A nanobody against the regulatory protein RecX

The most distinctive residue at this site belongs to the target: a phenylalanine on a helix near its C-terminal end, with a leucine beside it and acidic side chains close by. The target is the regulatory protein RecX from Sphingobacteriaceae, possibly one domain of it; RecX proteins are known as regulators of the recombinase RecA. The binder is a nanobody, numbered sequentially along the chain shown.

Target sequence: MKYTNFNKMLDKKIGKVYTYAEARVKIESYCVYQERSQQEVRDKLYKFNLSTQDVENLIAYLIEENFINELRFARAYVSGKFRIKKWGRRKIMQGLKLKGVPEPLIKKAFSEIIEEEYLDVLKELIDKKRTELGLKRDLKSKNKLYNYALSKGYESNLIFLALSNNELE

Starting nanobody: QVQLQESGGGLVQAGGSLRLSCAASGSTFRPYNMGWYRQAPGKQRELVAVIAGGRTGYADSVKGRFTISRDNAKNTVYLQMDSLRPEDTAVYYCNAFLGSDGTNQYWGQGTQVTVSS

Structure prediction before any mutation:
């Protein structure tokens, strides 16, 4: 049976309505491509115009078959945001909470960060920004660097530590 | 879960010295990052010193006069305060945090340091 121009127009306006079997194939591919949170999968499945019952049944299936795992997702998220984006723990925590990850799992996932490495990355981040902005040794420059590191999600006392050991001498 | 108890405060003449101690107790078993804060009357609480791993950092106002150190076996952090000045008068608070514990911080009740001229 050919897919009509009217059906293509409806799919464009309200999104395609998938059968359970079609949705399962699509969502499996979505999960294989990269780690997904339960909420990301839920949001994707609702775009297929599935019933809430079918959505939750598919999520349960994906968990049972290990297509998704919330701790595995959280660990990948922590590692990626820290290593690539140079985010501090507060910003990573906020991002994972928005993805619906429970706080106990977020705390478990923070074991992906070695504290000494975290302090090294923070120092490097501050040094790089100082060079980029051509900042001098003064209180205004320290405050600018402090606020920058705060915006990247680093803890204020660790920024204090990094700035006190990163004197302009 | 972590309980902090400061001690060693008191009255001292300008130019004198004091050593503050902060003992950590409770069910903790991991090295905490530790710090000292102080709050003078009518002023905001300020960070004085931090120790994290093998690194230490100080506020400019106390550099060269104050030394933070720790004894991991006793779960105790110290603040050696030398060449004390009247402007060092404040309540001193111990602080502990563990990065893997998210944003949780633990505070002591504070110890008074008074420096007379």
């Amino acid at each position: 049976m050919k897919y009509t121009n009217f059906n293509k127009m409806l799919d464009k306006k309200i999104g395609k309505v998938y059968t359970y079997a079609e949705a399962r194939v699509k969502i499996e591919s979505y999960c294989v491509y990269q780690e997904r949170s339960q909420q990301e999968v839920r949001d994707k499945l609702y775009k297929f115009n599935l019933s809430t019952q079918d959505v939750e049944n598919l999520i349960a299936y994906l968990i049972e078959e290990n297509f998704i795992n919330e701790l595995r997702f959280a660990r990948a998220y922590v590692s990626g945001k820290f290593r690539i984006k140079k985010w501090g723990r507060r910003k990573i925590m906020q991002g994972l909470k928005l993805k619906g990850v429970p706080e106990p799992l977020i705390k478990k996932a923070f074991s992906e960060i070695i504290e000494e490495e975290y302090l090294d990355v923070l120092k490097e981040l501050i040094d790089k920004k100082r060079t980029e902005l051509g900042l001098k040794r003064d209180l205004k420059s320290k405050n600018k660097l402090y606020n920058y590191a705060l915006s990247k999600g680093y803890e204020s006392n660790l920024i204090f530590l990094a700035l006190s050991n990163n004197e302009l001498e | 879960q972590v309980q902090l108890q400061e001690s060693g405060g008191g009255l001292v003449q300008a130019g004198g010295s004091l050593r503050l101690s902060c003992a950590a107790s409770g069910s903790t078993f991991r090295p905490y990052n530790m710090g000292w804060y102080r709050q003078a009357p009518g002023k905001q609480r300020e960070l004085v010193a931090v120790i994290a791993g093998g690194r230490t950092g100080y506020a400019d106002s106390v550099k060269g006069r104050f030394t933070i150190s720790r004894d991991n076996a006793k779960n105790t952090v110290y603040l050696q305060m030398d060449s004390l000045r009247p402007e060092d008068t404040a309540v001193y608070y111990c602080n502990a945090f563990l990065g893997s514990d998210g944003t949780n911080q633990y505070w002591g009740q504070g110890t008074q340091v008074t420096v007379s001229s």

That phenylalanine is F160. In the starting model the binder's L47, V50 and A59 lay against it, forming a greasy patch. Beside it, the binder's R55 reached the target's acidic E116 and D120, while the third loop (CDR3) ran along the target's R89, R90 and K107. Structures and outcomes alike are computed; nothing here was measured at the bench. Mutations were tried in turn, each on the best design so far.

Here is what R55H/G99Y did to this binder: it lowered predicted affinity by a large margin, so the start stayed in place. In CDR2, R55 had formed salt bridges with the target's E116 and D120; H55 kept only a hydrogen bond to E116 and its contact with L119 and L161. In CDR3, Y99 lay against R89 and E115, but the backbone hydrogen bond from G99 to R89 was gone. Histidine is shorter and mostly uncharged, which probably made it a poor stand-in for arginine, though the two mutations cannot be separated.

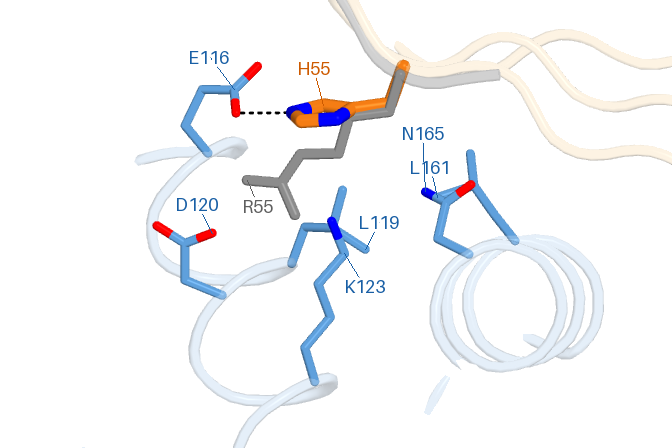
Close-up of R55H, with target residues E116, L119, D120, K123, L161 and N165. Here and below, any dashes link polar atoms that lie close in one sampled model; the text counts only contacts that most of the models share.

The next variant was R55D/G102K. Summed up in a word, it was worse, and by a large predicted margin; the start was kept. The model placed the binder differently, with D55 now in a salt bridge with the target's K81 and K102 in CDR3 making no lasting contact. An acid at position 55 would probably be repelled by E116 and D120, which may be why the original placement was lost.

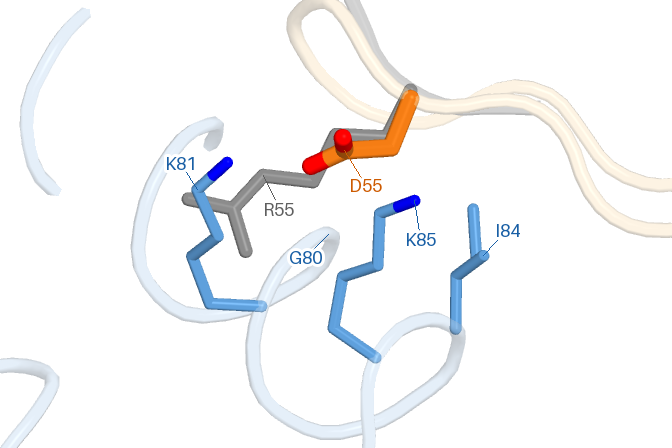
Close-up of R55D, the old binder laid onto the new pose, with target residues G80, K81, I84 and K85.

F97V/G102P was tried next, both mutations in CDR3; binding to the target rose, per the model, and this variant became the best design so far. F97 had rested on the target's N157 and L158, and V97 kept only a slight touch on N157. G102 had made little contact, whereas P102 settled against R89, R90, M93, F110 and E155, with a backbone hydrogen bond to R90. The added nonpolar surface of proline probably outweighed what F97 gave up, but the pair was never split.

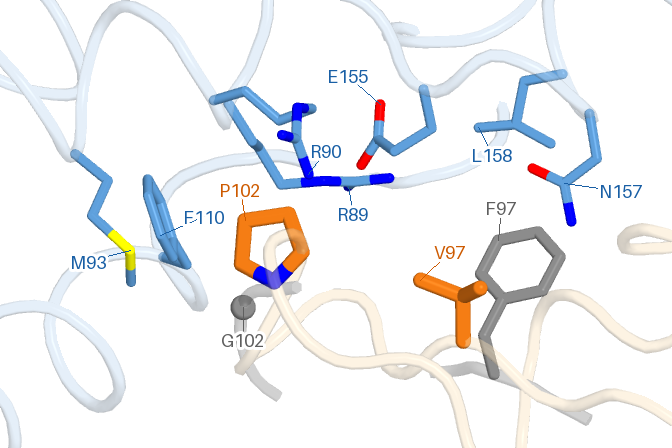
Close-up of G102P and F97V, with target residues R89, R90, M93, F110, E155, N157 and L158.

Y32H/G99L: the predicted call was worse, and the variant was dropped. In CDR1, Y32 had lain against the target's E115 and L119 and hydrogen-bonded to E116; H32 held none of this. In CDR3, L99 gained contact with E115, while P102 lost its contact with M93. A leucine offers an acidic neighbor like E115 no polar partner, so its new contact may have been worth little beside the loss of Y32's.

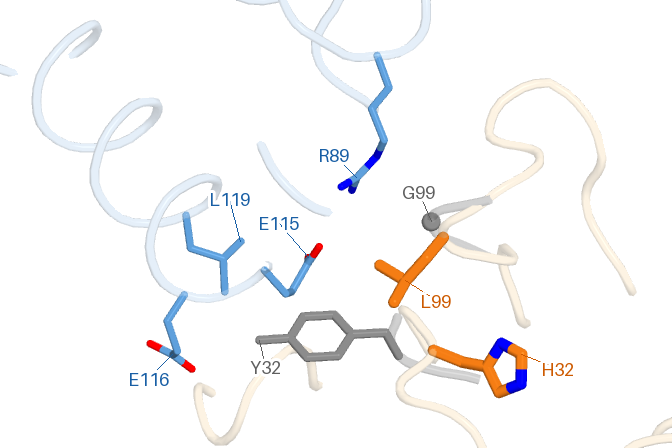
Close-up of G99L and Y32H, with target residues R89, E115, E116 and L119.

With A52G/Y58S, both in CDR2, predicted binding weakened greatly, and the best design so far stood. A52 had lightly touched the target's L119, L158 and L161, and Y58 had done the same with F160 and S164. The variant could not be placed reliably on the target. Both mutations removed side-chain bulk, which may have mattered, but such light contacts do not explain so large a drop.

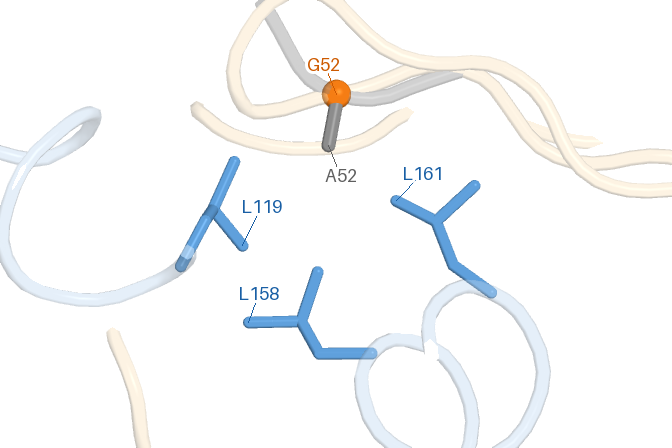
Close-up of A52G, the variant laid onto the earlier design's pose, with target residues L119, L158 and L161.

The single mutation N33L, in CDR1, lowered predicted affinity by a large margin and was not kept. In the best design so far, N33 hydrogen-bonded to the target's N157 and lay against L158. L33 still rested on both residues, but without the hydrogen bond. Since leucine's side chain cannot form one, that loss is the likeliest reason.

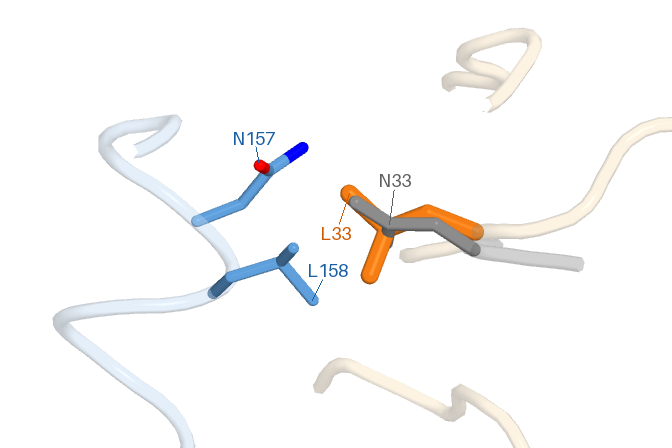
Close-up of N33L, with target residues N157 and L158.

Next came G57K/Y58F, in CDR2. In a word it was worse, with a large predicted loss, and it was set aside. G57 had made only light contact with the target's F160, L161, S164 and N165, and the variant gave no dependable placement from which to read new contacts. A long, charged side chain where there had been none probably suited this close, partly greasy spot badly, although Y58F may have contributed.

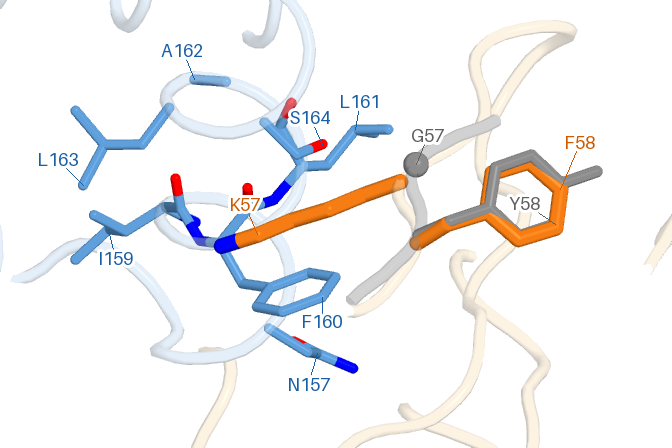
Close-up of G57K and Y58F, the variant laid onto the earlier design's pose, with target residues N157, I159, F160, L161, A162, L163 and S164.

G57E was then tried alone; binding to the target dropped sharply, per the model, and the best design so far did not change. Again no trustworthy placement emerged. Here nothing else had changed, so the loss belongs to position 57 itself. The acid's bulk or its charge could be to blame, and this variant cannot say which.

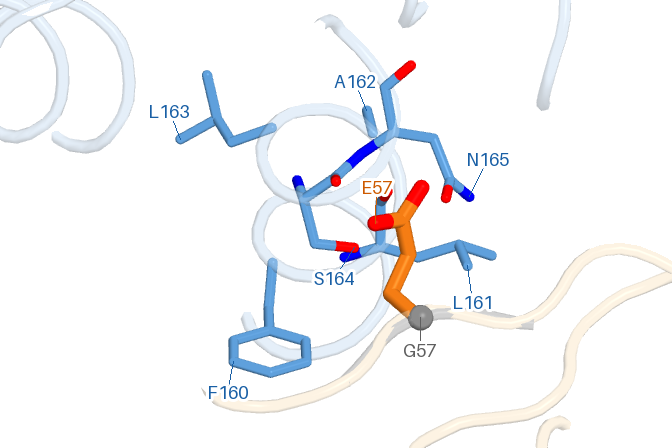
Close-up of G57E, the variant laid onto the earlier design's pose, with target residues F160, L161, A162, L163, S164 and N165.

Y58K/N95R/T103Y: the predicted call was worse, and the variant was not adopted. K58 and R95 touched the target as lightly as Y58 and N95 had, on F160 and S164 and on N157. In CDR3, Y103 added contact with R90 to the one T103 had with M93. Elsewhere, R55 lost its hydrogen bond to the backbone of E116, and P102 its backbone hydrogen bond to R90. Those losses probably outweighed the extra tyrosine contact, whichever mutation caused them.

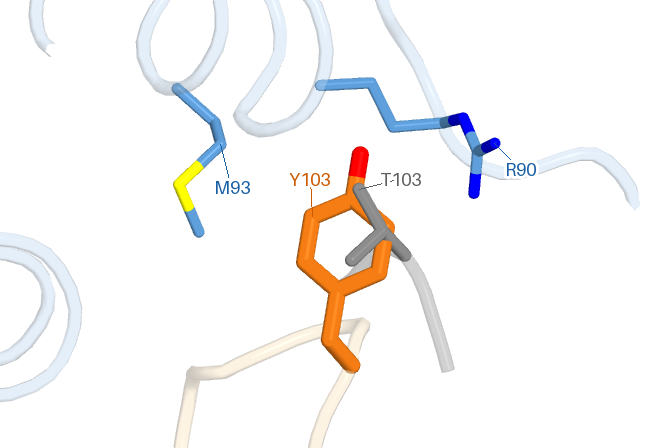
Close-up of T103Y, with target residues R90 and M93.

With G99Q, a single mutation in CDR3, predicted binding improved, and the variant became the best design so far. G99 had only brushed the target's R89 and F110. Q99 made a backbone hydrogen bond to R89 and lay against E115, although P102 lost its contact with M93. Glutamine's polar, uncharged side chain probably sits comfortably between a basic and an acidic residue.

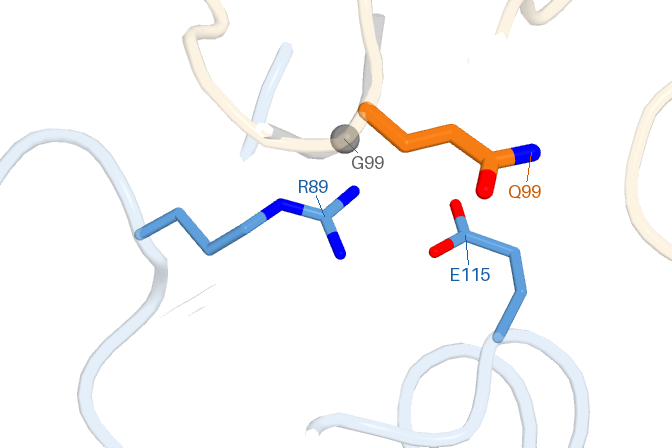
Close-up of G99Q, with target residues R89 and E115.

What G57I/P102R did was lower predicted affinity by a large margin, and it was not carried forward. P102 had rested on the target's R89, R90 and E155, and G57 had lightly touched F160, L161 and S164. The model found no reliable placement for the variant. An arginine at 102 would bring positive charge close to R89 and R90, a likely source of repulsion, but I57 may also have done harm.

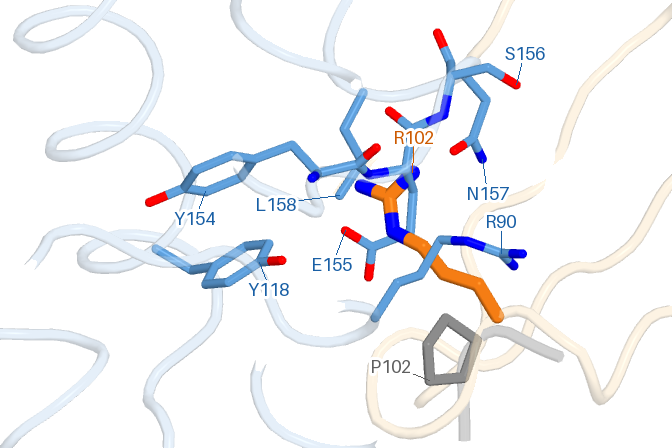
Close-up of P102R, the variant laid onto the earlier design's pose, with target residues R90, Y118, Y154, E155, S156, N157 and L158.

A52G/R55E/S100D, summed up, was worse, again by a large predicted margin, and the best design so far remained. The binder moved to another placement. There E55 formed salt bridges with the target's K81 and K85, G52 only grazed I84, and D100, which replaced a serine resting on K107, came close to the like-charged E35. Reversing the charge at 55 probably cost the pairing with E116 and D120, though three mutations share the result.

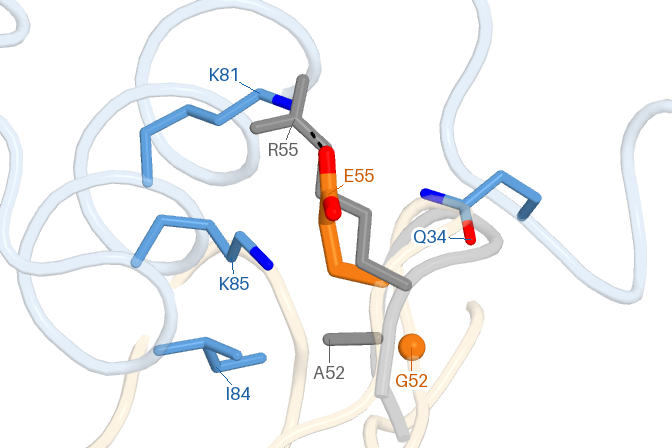
Close-up of R55E and A52G, the old binder laid onto the new pose, with target residues Q34, K81, I84 and K85.

T103N was tried alone; binding held about steady, per the model, and the mutation was not adopted. T103 had lightly touched the target's R90 and M93, and N103 formed a hydrogen bond to R90. A single polar contact at this spot may simply add little.

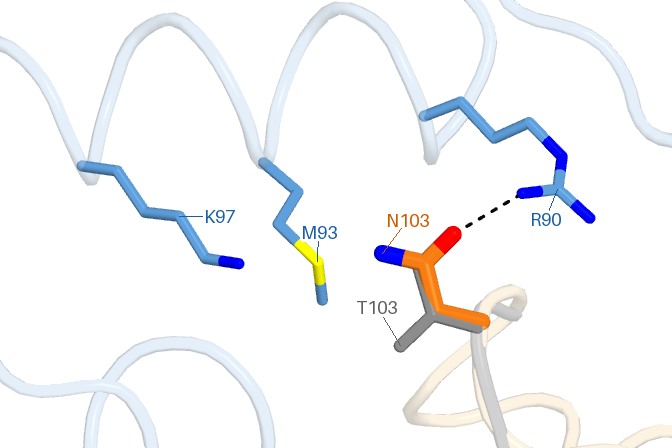
Close-up of T103N, with target residues R90, M93 and K97.

P31L/L98G/T103N: the predicted call was better, and this variant became the best design so far. N103 again hydrogen-bonded to R90, and P102 regained its contact with M93. Positions 31 in CDR1 and 98 in CDR3 had no lasting contact with the target before or after. Because T103N alone had changed little, the gain seems to need P31L, L98G or the combination, and the contacts do not show why.

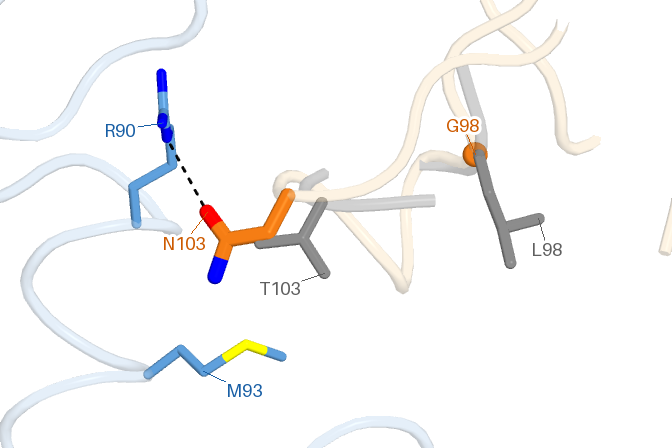
Close-up of T103N and L98G, with target residues R90 and M93.

With G57Y/P102K/N103W, predicted binding weakened greatly, and the variant was rejected. It lost a dependable placement, and with it P102's contacts with R89, R90, M93, F110 and E155 and N103's hydrogen bond to R90. Lysine at 102 probably met the same positive charge as arginine would, but the bulky Y57 and W103 leave the cause shared.

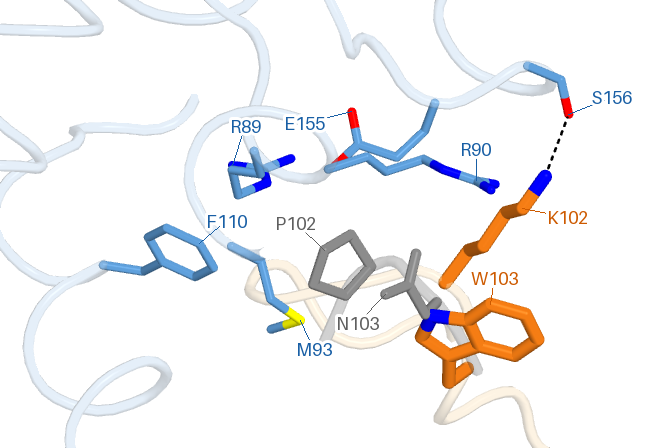
Close-up of P102K and N103W, with target residues R89, R90, M93, F110, E155 and S156.

The best design overall was therefore the one carrying P31L, F97V, L98G, G99Q, G102P and T103N, with predicted binding far better than the start.

Final nanobody: QVQLQESGGGLVQAGGSLRLSCAASGSTFRLYNMGWYRQAPGKQRELVAVIAGGRTGYADSVKGRFTISRDNAKNTVYLQMDSLRPEDTAVYYCNAVGQSDPNNQYWGQGTQVTVSS

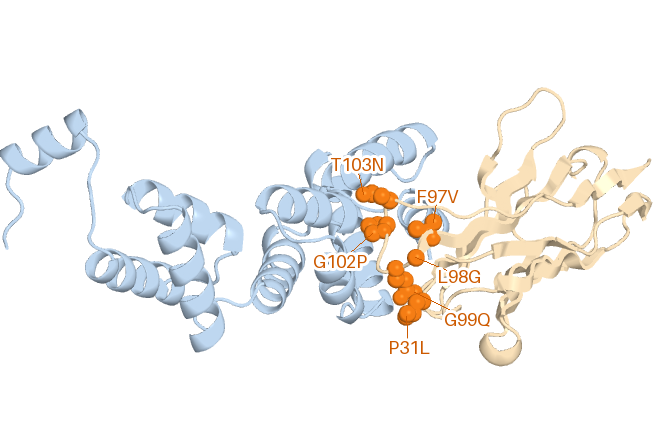
The whole final complex, with the target in pale blue, the binder in pale orange and the side chains that differ from the start as orange spheres.

What does this target want from a binder? The predictions favor a nonpolar patch, L47, V50 and A59, against F160 and its neighbors, though none of the three was varied. Beside it they favor arginine at 55, facing E116 and D120: histidine, aspartate and glutamate all came in variants that fell far behind, always with other mutations. Position 33 favors asparagine, since leucine alone was costly. Position 57 favors glycine: glutamate alone was very costly, and lysine, isoleucine and tyrosine appeared only in failing combinations. Tyrosine at 32 and 58 and alanine at 52 also look worth keeping, on the weaker evidence of combined mutations.

Along R89 and R90, the predictions favor a compact, nonpolar proline at 102 and advise against lysine or arginine there, though each was tested only in company. Glutamine at 99 helped on its own, while tyrosine and leucine appeared only in losing pairs. Asparagine at 103 is acceptable rather than decisive. In short, the predictions favor matching the target's acids with a basic side chain, keeping added positive charge away from its arginines, and leaving the tight glycine position unfilled.